# Tuning a minibinder against a carboxymuconolactone decarboxylase family protein

The target is a carboxymuconolactone decarboxylase family protein, or possibly one domain of it. Its binding site is mostly helical, a surface of small and branched hydrophobic side chains joined by a few charged residues, a short loop and the N-terminal methionine.

Target sequence: MNSETLELVALAASVAGHCQPCFLHHLGKARELGISDEDIRKAVSIANRISGVGDQRMAEFVDQVLGDSTIKVL

Starting design, an 80-residue minibinder: MSEEDFREIMRIARHGAGHSTGQFARRLAARGDDLRDERVRRTTRQHLAAFLRHIVLLIVEVLERAGLREDARELARRAL

Structure prediction before any mutation:
Amino acid sequence: MNSETLELVALAASVAGHCQPCFLHHLGKARELGISDEDIRKAVSIANRISGVGDQRMAEFVDQVLGDSTIKVL
Amino acid sequence: MSEEDFREIMRIARHGAGHSTGQFARRLAARGDDLRDERVRRTTRQHLAAFLRHIVLLIVEVLERAGLREDARELARRAL
């Protein structure tokens, strides 16, 4: 299993676990690997669909972190 | 799926579940619940188990979307 897939798994798990520091750590690693913001948002979307209470707060956090114009092409 | 990949995936899932359960327990303590109470401890264990299953199911779907259907099936079989 390649490093990109494992980082997407880790990003999705960070969202589901409501761990903002975990998400930021894995976001940095994902960007180093060249993973697109589109693929990151897809992984977050999966996590949000499956996750229960608190999903909206985490989705707002992700949007804030990914909010600059250079990463909003998704 | 390699045994190394399976262990790394389960490490990721358990870390997330543990983080969420720790936040849950801290909220109970902040409201004055006694974390040594058996009902509180049972609820906390149930939260951990349910949340671990939740994260594994999410990982299964991430793998399926990445085209790794055999890995996703093996993870589901072994972890669920």

No binding measurements enter into this account, and every structure and outcome is a computed prediction.

The binder's first helix spans target Met1, Val9 and Ala10 and reaches the loop around Cys19. Its second helix lies against target Ala12, Ala16, Ile46, Ala47 and Ile50, among others. Each mutant is made from, and compared with, the best design so far, called the parent sequence.

## 1. H54K

H54K improves predicted affinity for the target. His54, on the binder's second helix, rests against target Ile50 and Ser51, hydrogen bonding to both backbones and to the serine side chain. Lys54 only grazes Ile50, while binder Gln23 gains a hydrogen bond to the backbone of target His18.

Giving up hydrogen bonds sounds costly, but removing the rigid ring may let the binder settle better elsewhere. This mutant becomes the parent sequence.

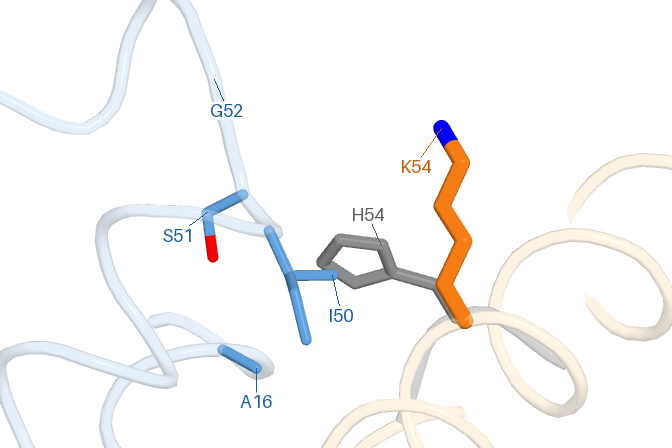
H54K, with the old side chain in gray, the new one in orange, and target Ala16, Ile50, Ser51 and Gly52 in blue. These views use one predicted model apiece and draw its polar contacts as dashes; the discussion ignores those that don't recur across predictions.

## 2. E61V

In terms of predicted binding, E61V makes the binder inferior to the parent sequence. Glu61, on the second helix, leans on target Ile46 and forms a salt bridge with target Arg49. Valine touches both Ile46 and Ile50 but has no charge to offer the arginine.

Elsewhere, binder Phe51, Lys54 and Ile55 gain contacts, and Ile12 leaves target Val9. The added packing apparently cannot replace the salt bridge, so Glu61 stays.

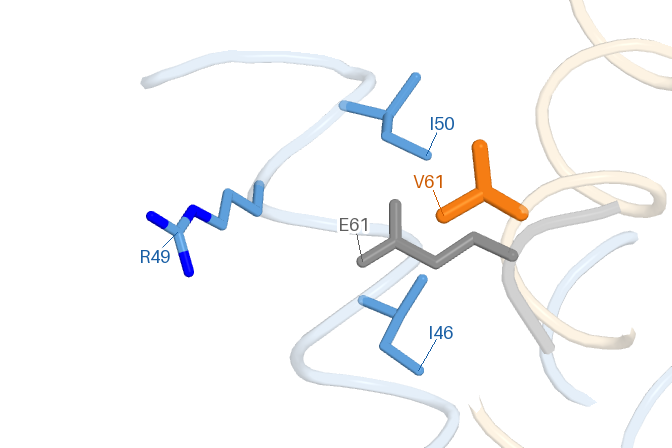
E61V beside target Ile46, Arg49 and Ile50.

## 3. E61D/D71N

When it comes to E61D/D71N, computed binding gets worse. One mutation shortens the acid that pairs with target Arg49, and the other neutralizes Asp71, a third-helix residue lying against target Met1. This mutant cannot be placed reliably on the target, so its contacts offer no explanation and neither mutation can be singled out. Both are dropped.

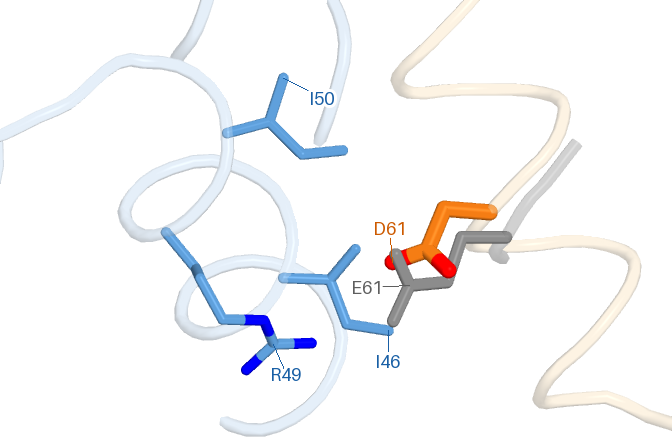
E61D with target Ile46, Arg49 and Ile50.

## 4. L58I

L58I greatly improves predicted affinity. Leu58, on the second helix, sits among target Ala12, Ile46, Ala47 and Ile50. Isoleucine keeps only Ala47 and Ile50, while binder Ile55, a turn away, now meets target Ala13.

The two side chains are equal in size, but isoleucine branches closer to the backbone. That shape may seat the helix better against this alanine-rich surface, although the contacts alone do not explain so large a gain. L58I is carried forward.

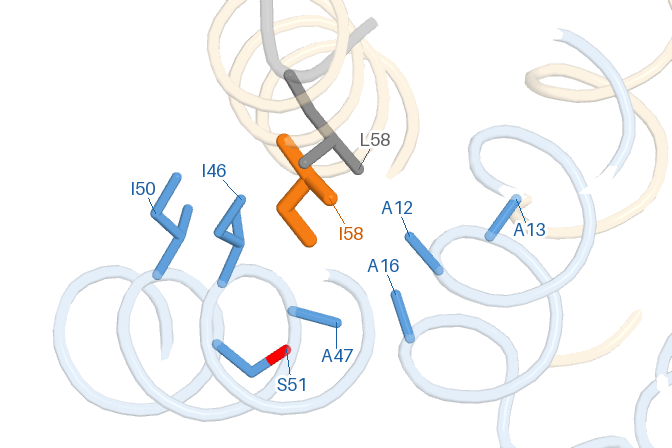
L58I among target Ala12, Ala13, Ala16, Ile46, Ala47, Ile50 and Ser51.

## 5. E8A

For binding the target, E8A is expected to put the binder on par with the parent sequence. Glu8, on the first helix, just brushes target Leu6, and alanine makes no lasting contact at all. So marginal a touch probably contributes little. The parent sequence keeps Glu8.

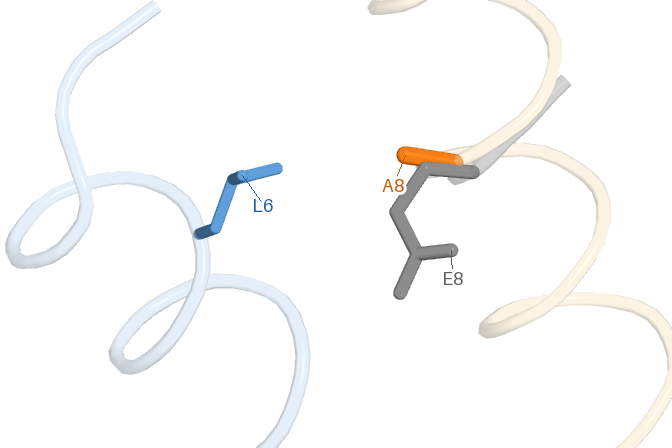
E8A near target Leu6.

## 6. E61D

With E61D alone, modelled binding gets worse. Binder Glu61 now touches target Ile46 and Ile50 as well as pairing with Arg49. Aspartate retains the salt bridge and Ile46 but, being one methylene shorter, loses Ile50.

Together with the valine mutant, this suggests that the position needs both a negative charge and the reach of glutamate. The mutation is not kept.

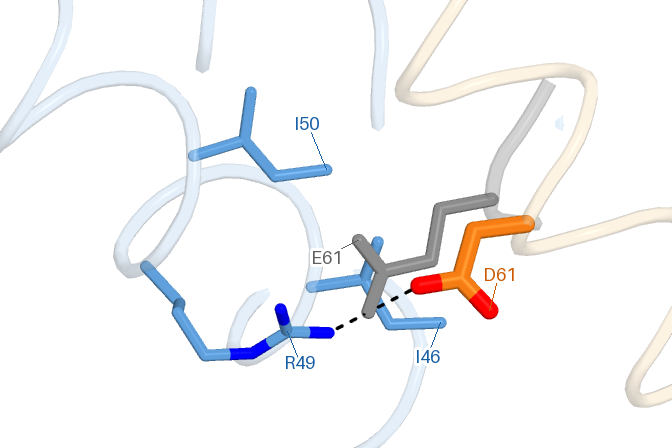
E61D next to target Ile46, Arg49 and Ile50.

## 7. D33Y/R65F

D33Y/R65F raises predicted affinity for the target. Binder position 33 lies in a loop and has no stable contact with the target as either residue. Arg65, on the second helix, touches target Ile46 but holds its positive charge close to target Arg49. Phe65 instead lies against target Asp39 and Lys42, and binder Leu68 picks up target Thr5.

Relief of charge repulsion is a plausible reason, and an aromatic ring can rest well on the hydrocarbon stem of a lysine. Neither mutation is tested alone, however, so the credit stays with the pair. Both enter the parent sequence.

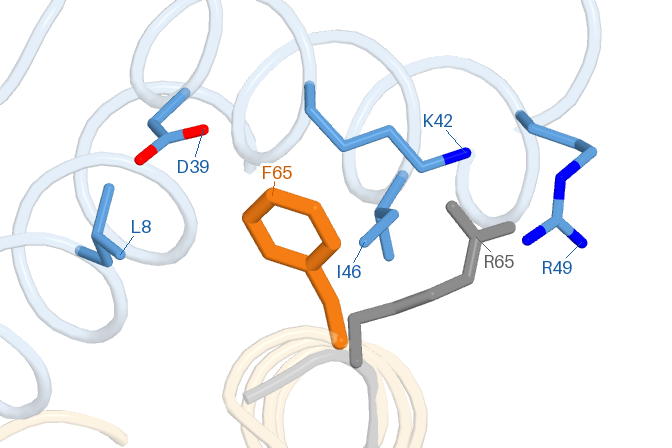
R65F with target Leu8, Asp39, Lys42, Ile46 and Arg49.

## 8. I12L

In predicted binding, I12L leaves the binder level with the parent sequence. Ile12, on the first helix, covers target Val9 and Ala10. Leucine holds only Ala10, and binder Glu8 slips off target Leu6. Moving a branch point seems to matter much less here than at position 58. Ile12 remains.

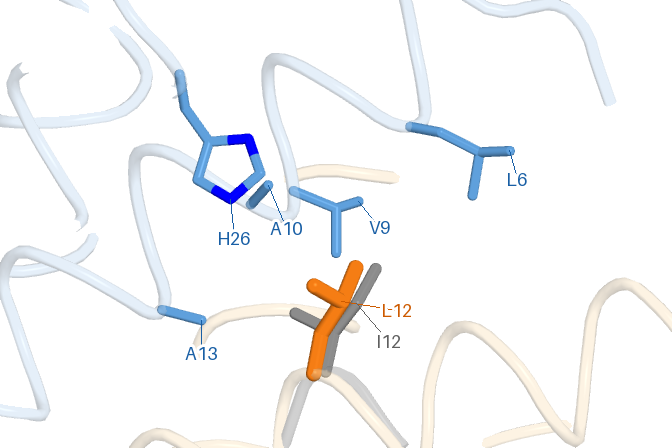
I12L among target Leu6, Val9, Ala10, Ala13 and His26.

## 9. I9V

As for I9V, computed binding stays about where it was. This first-helix position contacts target Met1 as either isoleucine or valine, though binder Asp71 loses its own contact with that methionine. The smaller hydrophobic side chain appears sufficient but brings no advantage, so Ile9 is retained.

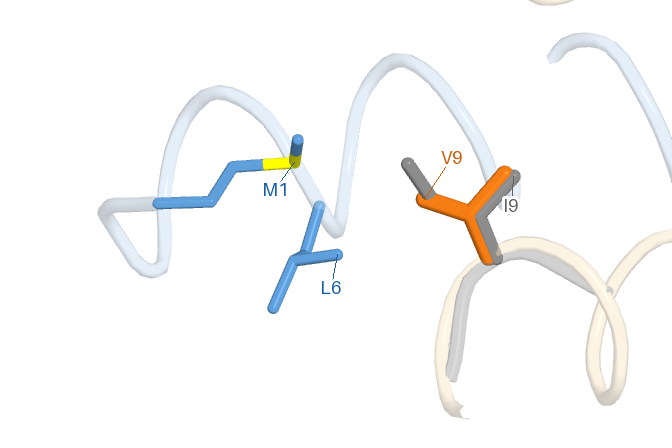
I9V beside target Met1 and Leu6.

## 10. M10L

M10L weakens predicted affinity. Neither methionine nor leucine at this first-helix position keeps up any contact with the target. Other binder residues lose theirs, however: Glu8 with target Leu6, Ile12 with Ala10, and Ile55 with Ala13.

The effect is probably indirect. A branched leucine in place of a flexible methionine may change how the binder's helices fit together, and with it the face they present. Met10 stays.

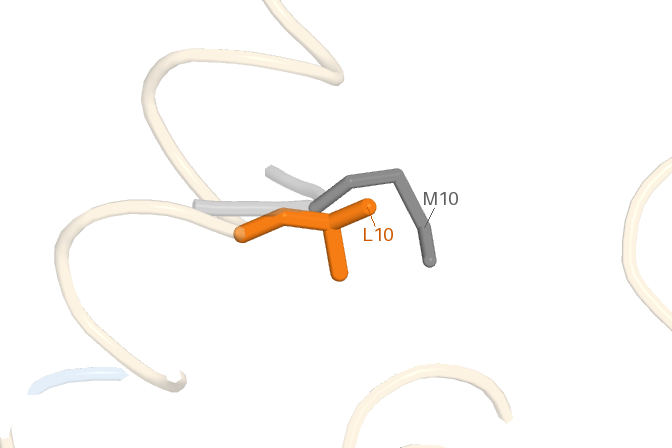
M10L, with the old binder laid onto the new pose and no target residue close enough to draw.

## 11. K54A

In terms of binding, K54A is predicted to roughly match the parent sequence. Binder Lys54 by now rests on target Ser51, whereas alanine only skims Ile50. Binder Glu8 and Phe51 also lose touch with target Leu6 and Ala16, respectively.

Since alanine does about as well, the earlier gain from H54K may owe more to removing histidine than to adding a positive charge. Lys54 is kept.

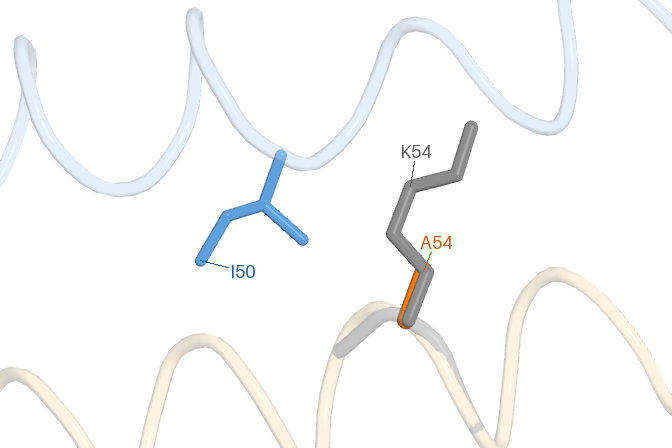
K54A near target Ile50, with the old binder laid onto the new pose.

## 12. D5Y/E61D

With D5Y/E61D, predicted binding gets worse. On the first helix, Tyr5 preserves the packing and backbone hydrogen bond that Asp5 makes with target Met1, and adds target Leu6. Binder Asp61 keeps target Ile46, Ile50 and the Arg49 salt bridge, while Phe65 gains Ile46.

These contacts do not explain the decline. E61D is the natural suspect because it also fares worse alone, though losing Ile50 cannot then be its whole cost. The effect of D5Y itself is unknown, and neither mutation is carried forward.

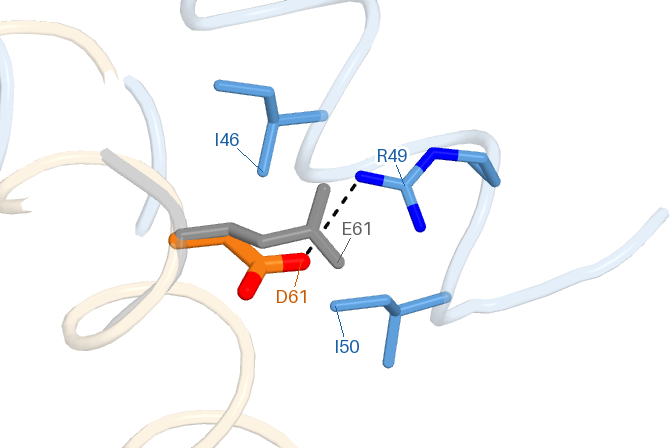
E61D alongside target Ile46, Arg49 and Ile50.

## 13. F51Q

F51Q improves modelled affinity for the target. Phe51, on the second helix, presses against target Ala16, which glutamine hardly reaches. Meanwhile, binder Ser20 gains a backbone-to-backbone hydrogen bond with target Gly17.

The bulky ring may have been holding the two main chains apart. As at position 54, giving up a local contact coincides with a new hydrogen bond near the target's loop. Gln51 joins the parent sequence.

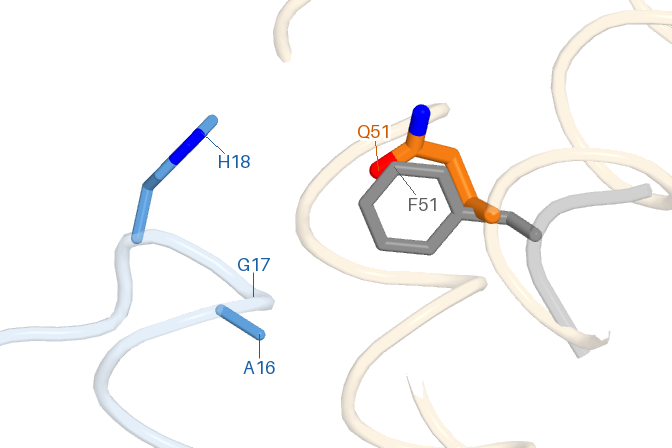
F51Q beside target Ala16, Gly17 and His18.

## 14. I12V/I58E

For binding the target, I12V/I58E is predicted to be far inferior to the parent sequence. Binder Val12 keeps target Ala10 but loses Val9. Glu58 still lies against target Ala47 and Ile50, and adds hydrogen bonds to the backbone and side chain of Ser51.

Pulling a carboxylate out of water and into a hydrophobic patch is expensive, probably more than those bonds repay. I12L loses Val9 without evident harm, which points toward I58E, but the double mutant cannot separate the two. Both isoleucines stay.

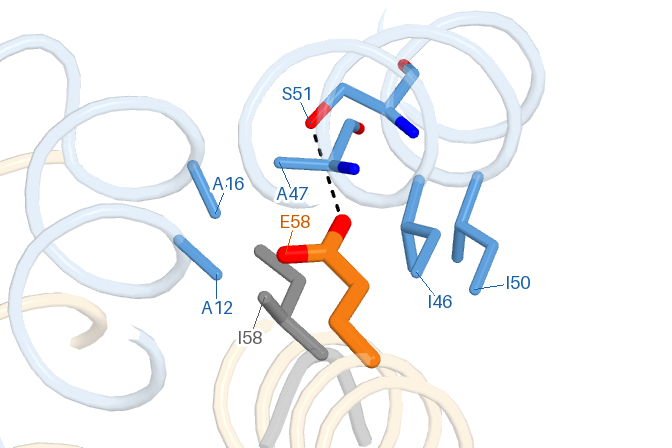
I58E among target Ala12, Ala16, Ile46, Ala47, Ile50 and Ser51.

## 15. A49R

When it comes to A49R, expected binding is essentially unchanged. Binder position 49 is on the second helix, and neither alanine nor arginine there engages the target consistently. The long, charged side chain presumably finds room in the solvent. The parent sequence keeps Ala49.

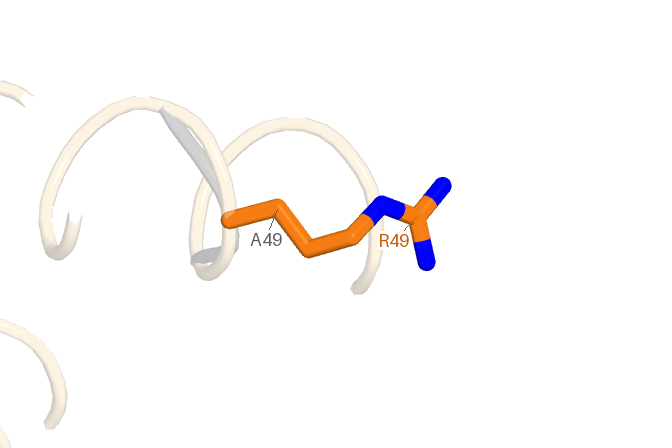
A49R, with the old binder laid onto the new pose and no target residue near enough to show.

## 16. H15R

H15R leaves predicted affinity about as it is. His15, on the first helix, makes only glancing contact with target Cys22, and arginine does the same. The position seems to lie at the rim of the interface, where neither side chain contributes much. His15 is retained.

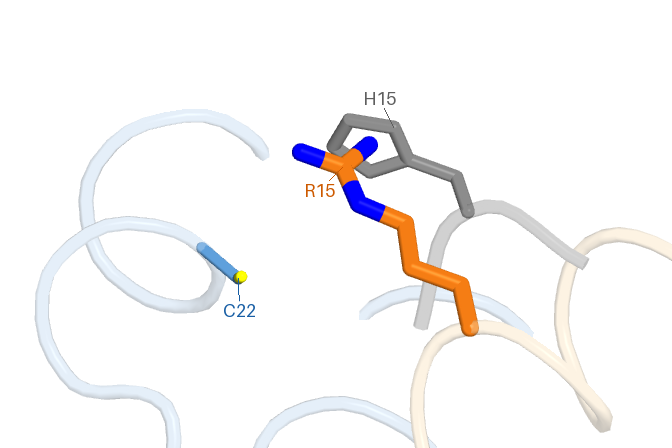
H15R near target Cys22.

## What this target wants from a binder

The best design overall is mutant 13, which carries D33Y/F51Q/H54K/L58I/R65F. It is predicted to bind far better than the starting design, and its interface is modelled with confidence.

Final sequence: MSEEDFREIMRIARHGAGHSTGQFARRLAARGYDLRDERVRRTTRQHLAAQLRKIVLIIVEVLEFAGLREDARELARRAL

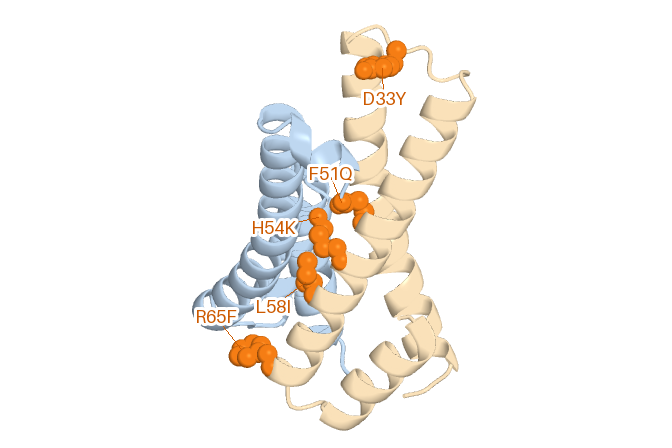
The whole final complex, with the target in pale blue, the binder in pale orange and the side chains that differ from the start as orange spheres.

The predictions favor a hydrophobic center on the binder's second helix. Ile58 meets target Ala47 and Ile50, Ile55 covers Ala13 and Ala16, and Ile59 and Val62 share Val9. Shape matters at position 58, where isoleucine does much better than leucine. Beside this center, glutamate at position 61 pairs with target Arg49 and is preferred to both aspartate and valine. Binder Phe65, tested only together with Tyr33, extends the interface to target Asp39 and Lys42.

At one end of the site, binder Asp5, Ile9, Leu63, Leu68 and Asp71 surround target Met1, with Ile12 nearby on target Val9 and Ala10. Positions 9 and 12 each tolerate a similar aliphatic side chain. At the other end, binder His19, Ser20 and Gln23 hydrogen bond to target Gly17 or His18, and the models prefer glutamine at binder position 51 and lysine or alanine at 54.

The predictions argue against the original rings at positions 51 and 54, against shortening or neutralizing Glu61, and against swapping Met10 for leucine, even though it makes no lasting contact with the target. Less certainly, since the evidence comes from double mutants, they also disfavor an acid at position 58 and a positive charge next to target Arg49.